# Minibinder mutations against head decoration protein

The target is the head decoration protein from Gammaproteobacteria.

Target sequence: MEFTSKAALSHKNVIGSGKGAKVHQITAGAITDLDIGHVIVITKEGIQGRWDGLTIPTEDIDDGAGGTITVTAAYRLAIVTRKQFTGDASVTALVKGDYVRENVVLADDSALPAEAQFMLTLSDLWAEGEW

Starting minibinder: DPYDRIKILGLVISGNSFVLLVRVRGVLFMVRYEGPDIKMSLEKVLEILERNRDIIVDKAREQAEFNREILN

Backbone model:
């Protein structure tokens, strides 16, 4: 029996070598329509959404002297490993390990540019092969 | 505490603002400052950084703790 170009088009593997990979379920909250290969932003309040490849959570703090200091807020990037279905209480994502670059997309469905790949390393996510 | 030392890895000054790339408690993150009519200099950057040290260290600690929560 034939495979229709098999779901290679609709079923992706985003986990690279699998060595040292950590995959966790993360509470979905209000976020819907996540799919394999989406990069997501996670904070203490849960999944914030798909990542645009540039913006990270920050916090503006009045310095008490007329200025504002802006600092990175606690966050991590992760990569969705299973399609989210209606009613799912959690989202399964790669939180650490190698990923298959070709199967990972930003919020606008574009591929990862080099600077986005660098930022993923700050969340322990490395492109397999690192070309 | 040696874990609370702020290591400056990069600095860009622009007008009355600056952006720092720092490492604190093993965490790499950015600190941006926007001030009123202040001519920014390296000396002023260091003064502002020291004045806000506790905030910066607290945020680095929060990131390190969050990392452990997610990876466990």
């Amino acid at each position: 029996m034939e495979f229709t170009s098999k779901a290679a088009l609709s079923h992706k593997n985003v986990i690279g070598s699998g060595k040292g990979a950590k995959v966790h379920q993360i509470t979905a909250g209000a976020i819907t329509d996540l799919d394999i290969g989406h990069v997501i932003v996670i904070t203490k309040e849960g999944i914030q959404g798909r990542w645009d490849g540039l913006t990270i959570p920050t916090e503006d703090i009045d310095d008490g002297a007329g200025g504002t200091i802006t600092v990175t807020a606690a966050y991590r990037l992760a990569i969705v490993t299973r399609k989210q279905f209606t009613g799912d209480a959690s989202v399964t994502a790669l939180v650490k390990g190698d990923y298959v670059r070709e199967n990972v997309v930003l919020a606008d469905d574009s591929a990862l540019p080099a600077e986005a790949q660098f930022m993923l390393t700050l969340s322990d996510l490395w492109a397999e092969g690192e070309w | 505490d040696p874990y609370d030392r702020i290591k400056i890895l990069g600095l860009v000054i622009s007008g009355n603002s600056f952006v720092l790339l720092v490492r604190v408690r093993g965490v790499l993150f950015m600190v941006r400052y926007e001030g009123p009519d202040i001519k920014m200099s390296l000396e002023k950057v260091l003064e502002i950084l020291e004045r806000n040290r506790d905030i910066i260290v607290d945020k680095a600690r929060e990131q390190a703790e969050f990392n452990r929560e997610i990876l466990n």

All structures and binding changes here are computed predictions, not measurements.

## 1. L28I+E34M

Both mutations lie in the third strand of the starting binder, our first reference. L28 only grazes target L122, while E34 pairs its backbone with that of target T68.

This mutant is predicted to bind more tightly and becomes the reference. I28 now rests against target L122, and M34 keeps the backbone hydrogen bond. Isoleucine branches at its beta carbon, which suits a strand, and the closer hydrophobic contact may help. Since the mutations arrive together, neither can take the credit alone.

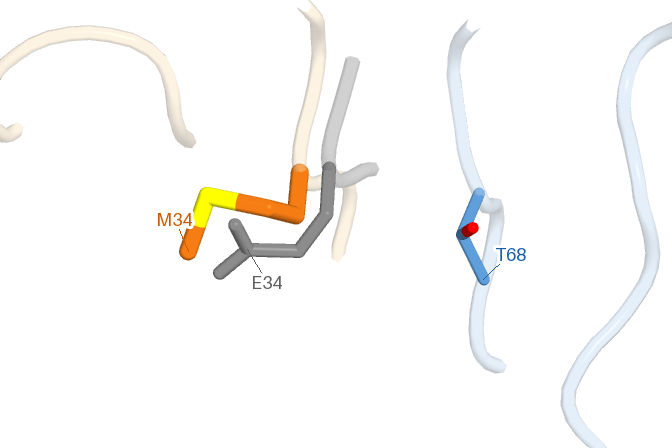
E34M beside target T68, with the old side chain in gray, the new one in orange and the target in blue. Dashes in these pictures mark polar contacts in a single prediction; the discussion ignores those that don't recur across predictions.

## 2. I70L

Near the end of the binder's helix, I70 lies against target R76 and V95, and its backbone hydrogen-bonds to target H24.

Predicted binding is about the same, so the reference keeps I70. Leucine holds on to target H24 and R76 but loses V95, and binder L71 loses its contact with target K96. The helix end seems to tolerate some loosening of its packing.

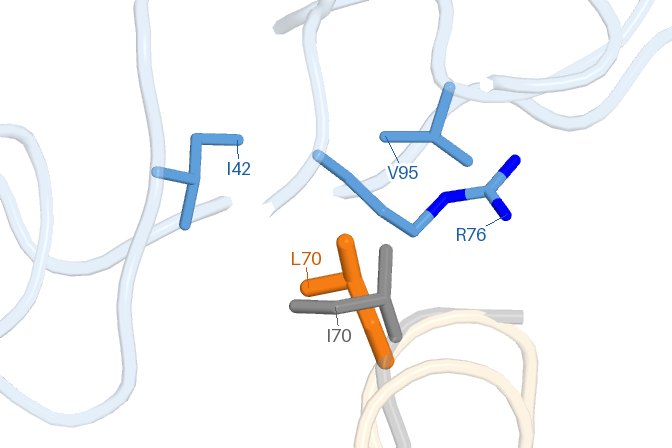
I70L with target I42, R76 and V95.

## 3. G35N

Binder G35, in the loop after the third strand, only brushes target G66 and G67.

The mutant is expected to be a stronger binder, and G35N is carried forward. Asparagine hydrogen-bonds to the backbone of target A65 and settles against both glycines, although binder V31 and I56 lose their packing with target I69. A loop of alanine and glycine offers mostly backbone, so a short amide that can bond to it is a plausible source of the gain.

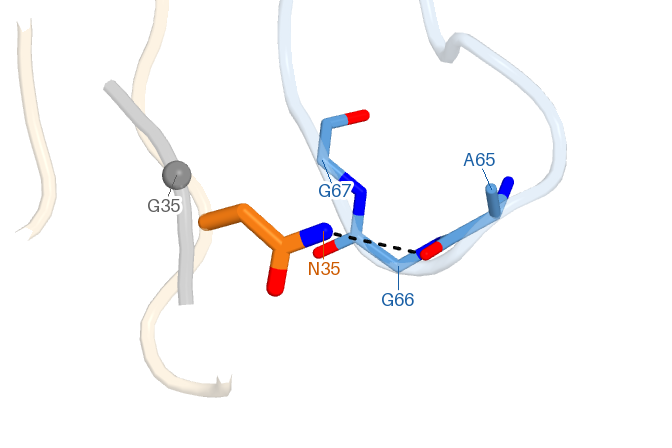
G35N next to target A65, G66 and G67.

## 4. L71K

At the tip of the binder's helix, L71 nestles against target R76, V95 and K96, with a backbone hydrogen bond to target K22.

Predicted binding is far weaker, and leucine stays. K71 loses that packing and puts its positive charge near target K96. Its backbone bond moves to target H24, and binder N35 loses contact with target G66. In this pose, lost hydrophobic contact and charge repulsion probably both contribute.

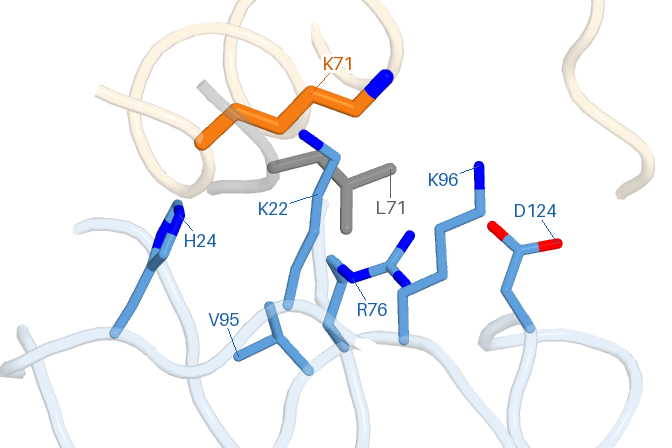
L71K among target K22, H24, R76, V95, K96 and D124.

## 5. Y33R+I55F

In the binder's third strand, Y33 hydrogen-bonds to target D63 and lies across D63, G67, T68 and I69. On the binder's helix, I55 touches target I61.

The pair is predicted to bind much worse than the reference and is dropped. R33 forms a salt bridge with target D63 and still touches I69, but no longer covers G67 or T68. F55 reaches target I61, I69 and V71, and binder K59 gains packing with target E59. Meanwhile, binder R51 loses its salt bridge to target D63, and binder N35 its contact with target G66.

Arginine may be a poor substitute for a flat ring here, or phenylalanine may crowd the target strands. This mutant cannot separate the two.

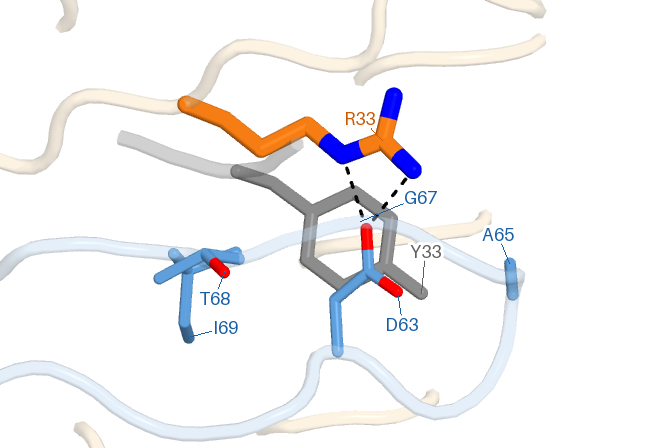
Y33R with target D63, A65, G67, T68 and I69.

## 6. F29L

F29 sits early in the binder's third strand, against target T72.

With leucine there, predicted binding is stronger, making this the new reference. L29 touches the same threonine, while binder V31 eases away from target V71. The contacts do not explain the gain, though a smaller side chain might let the strands fit together more comfortably.

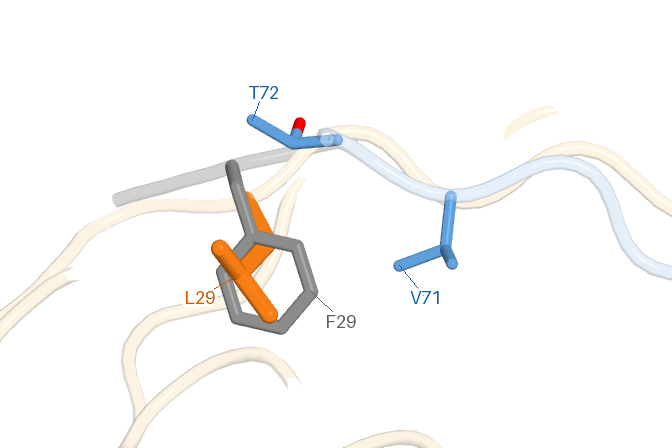
F29L beside target V71 and T72.

## 7. R32K+N67D

Binder strand residue R32 pairs backbones with target T70 and also leans on it. N67, on the binder's helix, hydrogen-bonds to target R76.

Predicted binding hardly changes, and neither mutation is kept. K32 retains the backbone bond without the packing, and D67 makes a salt bridge to target R76. A loss and a gain may cancel, or both may be minor: an exposed salt bridge often adds little, because water already solvates both charges well.

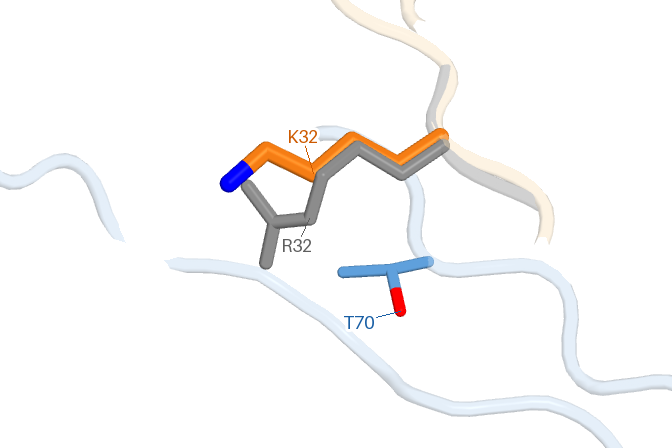
R32K alongside target T70.

## 8. R51M

From the binder's helix, R51 forms a salt bridge with target D63.

The mutant is predicted to bind about as well as the reference, which stays in place. M51 has no lasting contact with the target, while binder V31 and I56 regain their packing with target I69. Either the salt bridge is worth little or the recovered packing makes up for it.

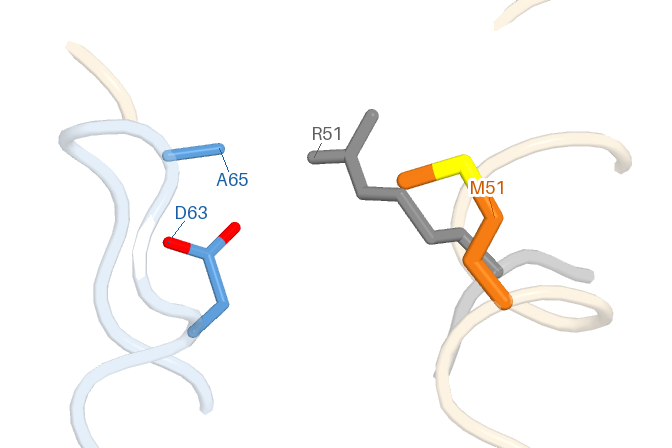
R51M with target D63 and A65.

## 9. N67Q

This mutation adds a methylene to binder N67, the helix residue that hydrogen-bonds to target R76.

The result is expected to be a weaker binder, so asparagine remains. Q67 still bonds to target R76, now lies against it too, and reaches the backbone of target Y75. Binder K59 gains contact with target I61, but binder F66 loses contact with target R76. The longer amide may disturb the local fit, although the contacts give no clear cause. A residue can touch more of the target without improving the design.

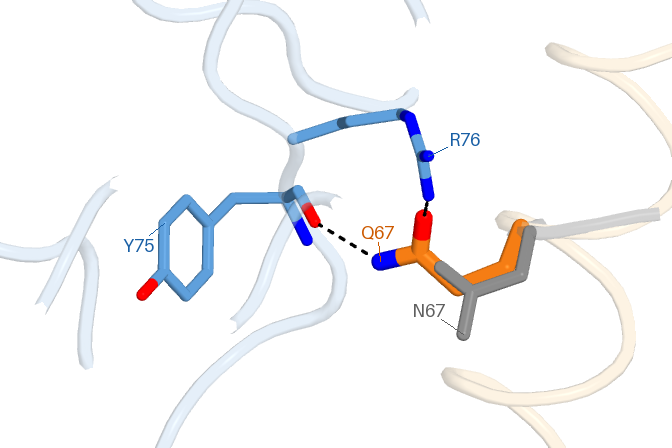
N67Q near target Y75 and R76.

## 10. M34R

M34, at the end of the binder's third strand, meets target T68 through a hydrogen bond between backbones.

Arginine leaves predicted binding essentially unchanged, and the reference keeps methionine. R34 makes the same bond and adds nothing else, suggesting that the main chain does the work at this position.

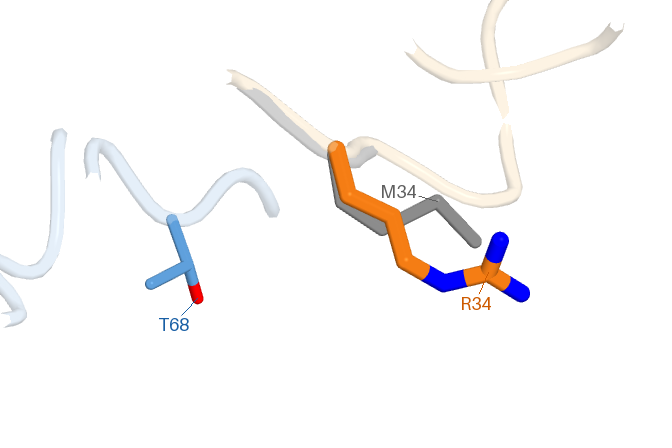
M34R beside target T68.

## 11. M34H+F66L

Binder M34 makes its backbone bond to target T68. On the binder's helix, F66 spreads over target I42, T43, K44, A74, Y75 and R76.

This mutant is expected to bind much like the reference and is not adopted. H34 preserves the backbone bond. L66 gives up target I42 and R76 but covers the rest of the patch. A smaller hydrophobic side chain appears sufficient there, at least alongside M34H.

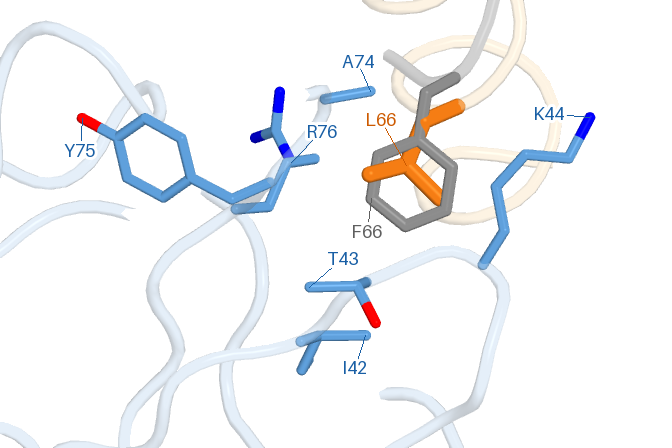
F66L with target I42, T43, K44, A74, Y75 and R76.

## 12. M34Q+L71K

In the reference, strand residue M34 pairs backbones with target T68. Binder L71, at the helix tip, contacts target R76, V95 and K96 and bonds through its backbone to target K22.

Predicted binding stays about level, and the reference is unchanged. Q34 keeps the strand pairing. This time K71 retains the bond to target K22, lies against target R76 despite their like charges, and forms a salt bridge with target D124.

Finding an acidic partner may explain why lysine is tolerated here when it is so costly in mutant 4. The two designs differ by both F29L and M34Q, so the difference cannot be assigned to either.

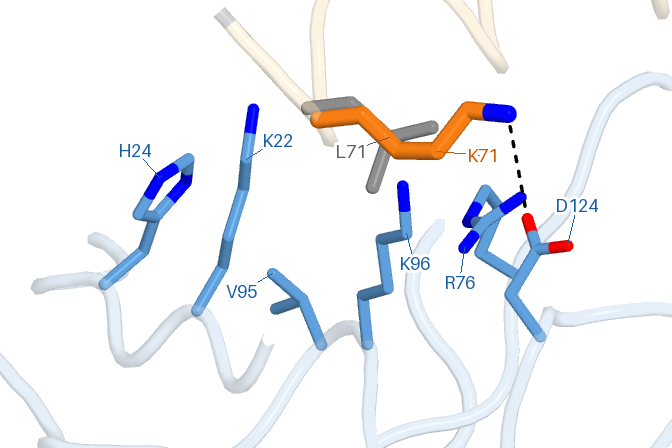
L71K surrounded by target K22, H24, R76, V95, K96 and D124.

## 13. R32L

In the binder's third strand, R32 both rests on target T70 and hydrogen-bonds to its backbone.

There is no real change in predicted binding, so R32 stays. Leucine reproduces both interactions. The positive charge therefore looks dispensable, probably because a plain hydrocarbon serves just as well against threonine.

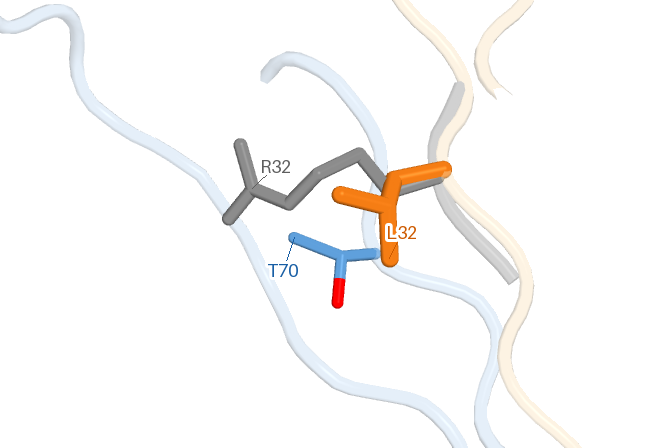
R32L next to target T70.

## 14. V31D

V31, in the middle of the binder's third strand, makes only light contact with target I69, T70 and V71.

The mutant is predicted to bind far more weakly and is discarded. D31 finds no stable partner on the target, and the binder shifts position. Binder M30 and R32 lose their backbone bonds to target T72 and T70, respectively, and binder L29 comes off target T72. Binder N67 gains packing with target R76.

Aspartate is costly to bury beside hydrophobic residues and is a poor strand former, and either property could undo the pairing. Light contact does not mean that a position is free to vary.

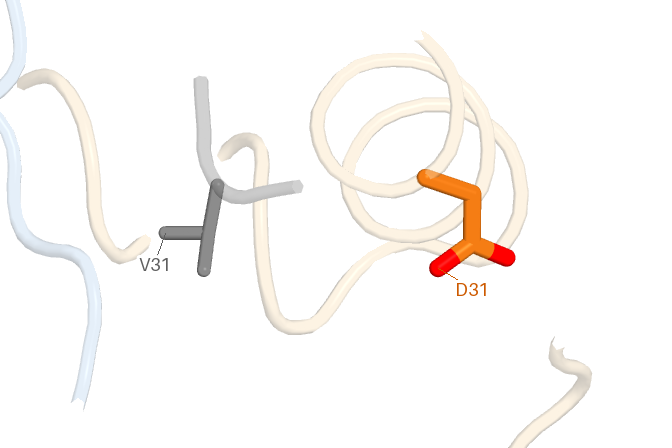
V31D with the old binder overlaid on the new pose, where no target residue is near enough to draw.

## 15. M34E+E62A

Binder M34 pairs with the backbone of target T68, and E62 on the binder's helix sits near the like charge of target E59.

Together, the mutations leave predicted binding about where it is, and neither is carried forward. E34 keeps the backbone bond, while A62 removes the like-charge pairing and just grazes target A74. That repulsion may be mild, or its relief may be offset by M34E.

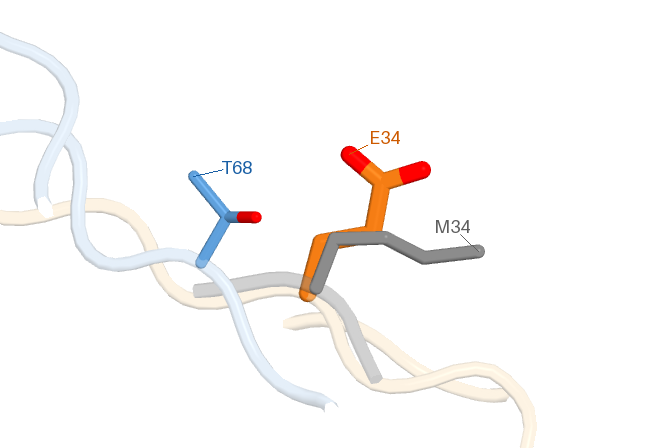
M34E with target T68.

## 16. M34E

Here only M34 changes, returning the binder's backbone partner for target T68 to its starting glutamate.

The mutant is predicted to bind about as tightly as the reference, which keeps M34. The backbone bond again survives. This suggests that E62A does little in mutant 15. It also points to L28I as the likelier contributor in mutant 1, although the surrounding sequence has since changed.

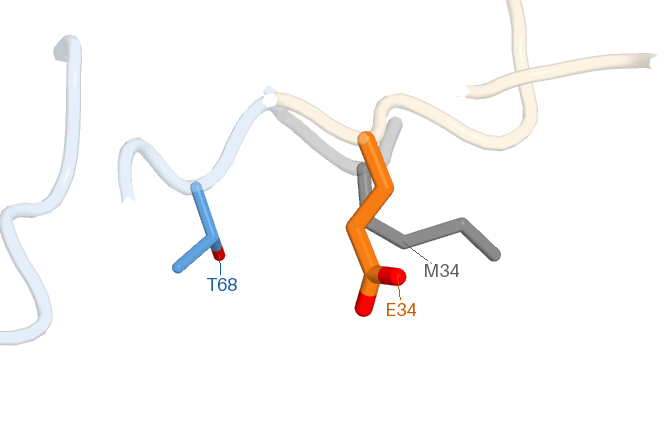
The single mutation M34E beside target T68.

## 17. N52Y

N52, on the binder's helix, lies against target I69.

Predicted binding is similar with tyrosine, and the reference stands. Y52 keeps the contact with target I69 and both touches and hydrogen-bonds to target D63, while binder R51 loses its salt bridge to that aspartate. The target seems to trade one partner for another with no net benefit.

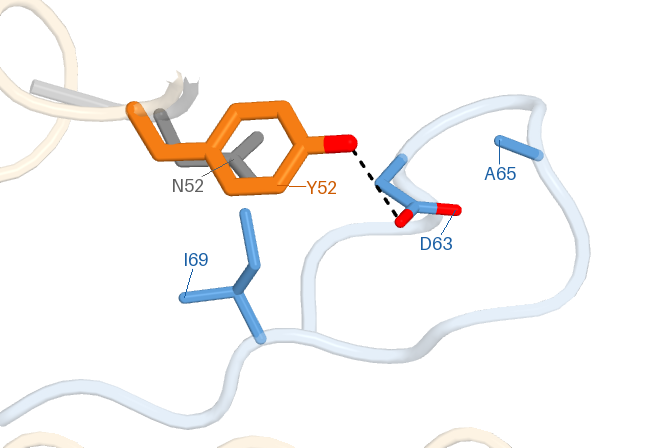
N52Y with target D63, A65 and I69.

## The best design and what the predictions favor

The best design overall is mutant 6, which carries L28I+F29L+E34M+G35N and is predicted to bind far more tightly than the start. Its interface is modelled with confidence.

Final sequence: DPYDRIKILGLVISGNSFVLLVRVRGVILMVRYMNPDIKMSLEKVLEILERNRDIIVDKAREQAEFNREILN

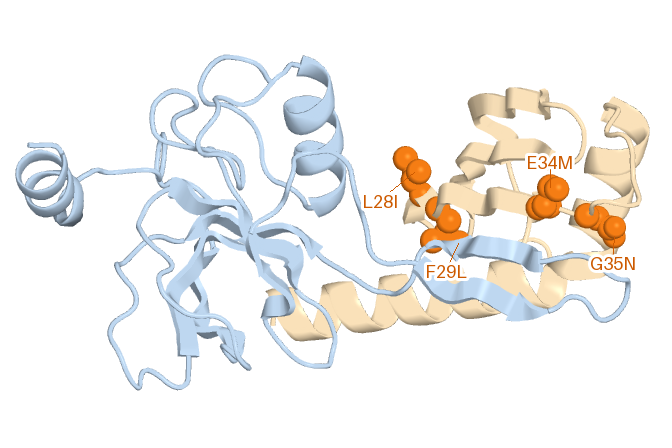
The final complex, with the target in pale blue, the binder in pale orange and the side chains that differ from the start as orange spheres.

The predictions favor a binder strand that pairs with the target's, through backbone bonds from binder positions 30, 32 and 34 to target T72, T70 and T68. Along it, they favor aliphatic side chains at 28 and 29, with leucine preferred over phenylalanine at 29, and a hydrophobic strand former such as valine at 31. Just beyond it, asparagine at 35 suits the backbone of the target's glycine-rich loop. Binder Y33 and I55 are best retained, although they are only tested together.

The binder's helix supplies the other part of the interface. Here the predictions favor hydrophobic side chains at 66, 70 and 71, facing the surface around target Y75, R76 and V95. At binder position 67, they favor a short polar partner for target R76.

Binder position 34 accepts every side chain tried, and the substitutions at 32, 51, 52 and 62 make little difference. The changes to avoid are aspartate at 31, glutamine at 67 and Y33R+I55F. Lysine at 71 is risky, tolerated only in the mutant where it reaches target D124. No mutant that adds a salt bridge is predicted to bind better, so intact strand pairing and side-chain fit look like the safer priorities.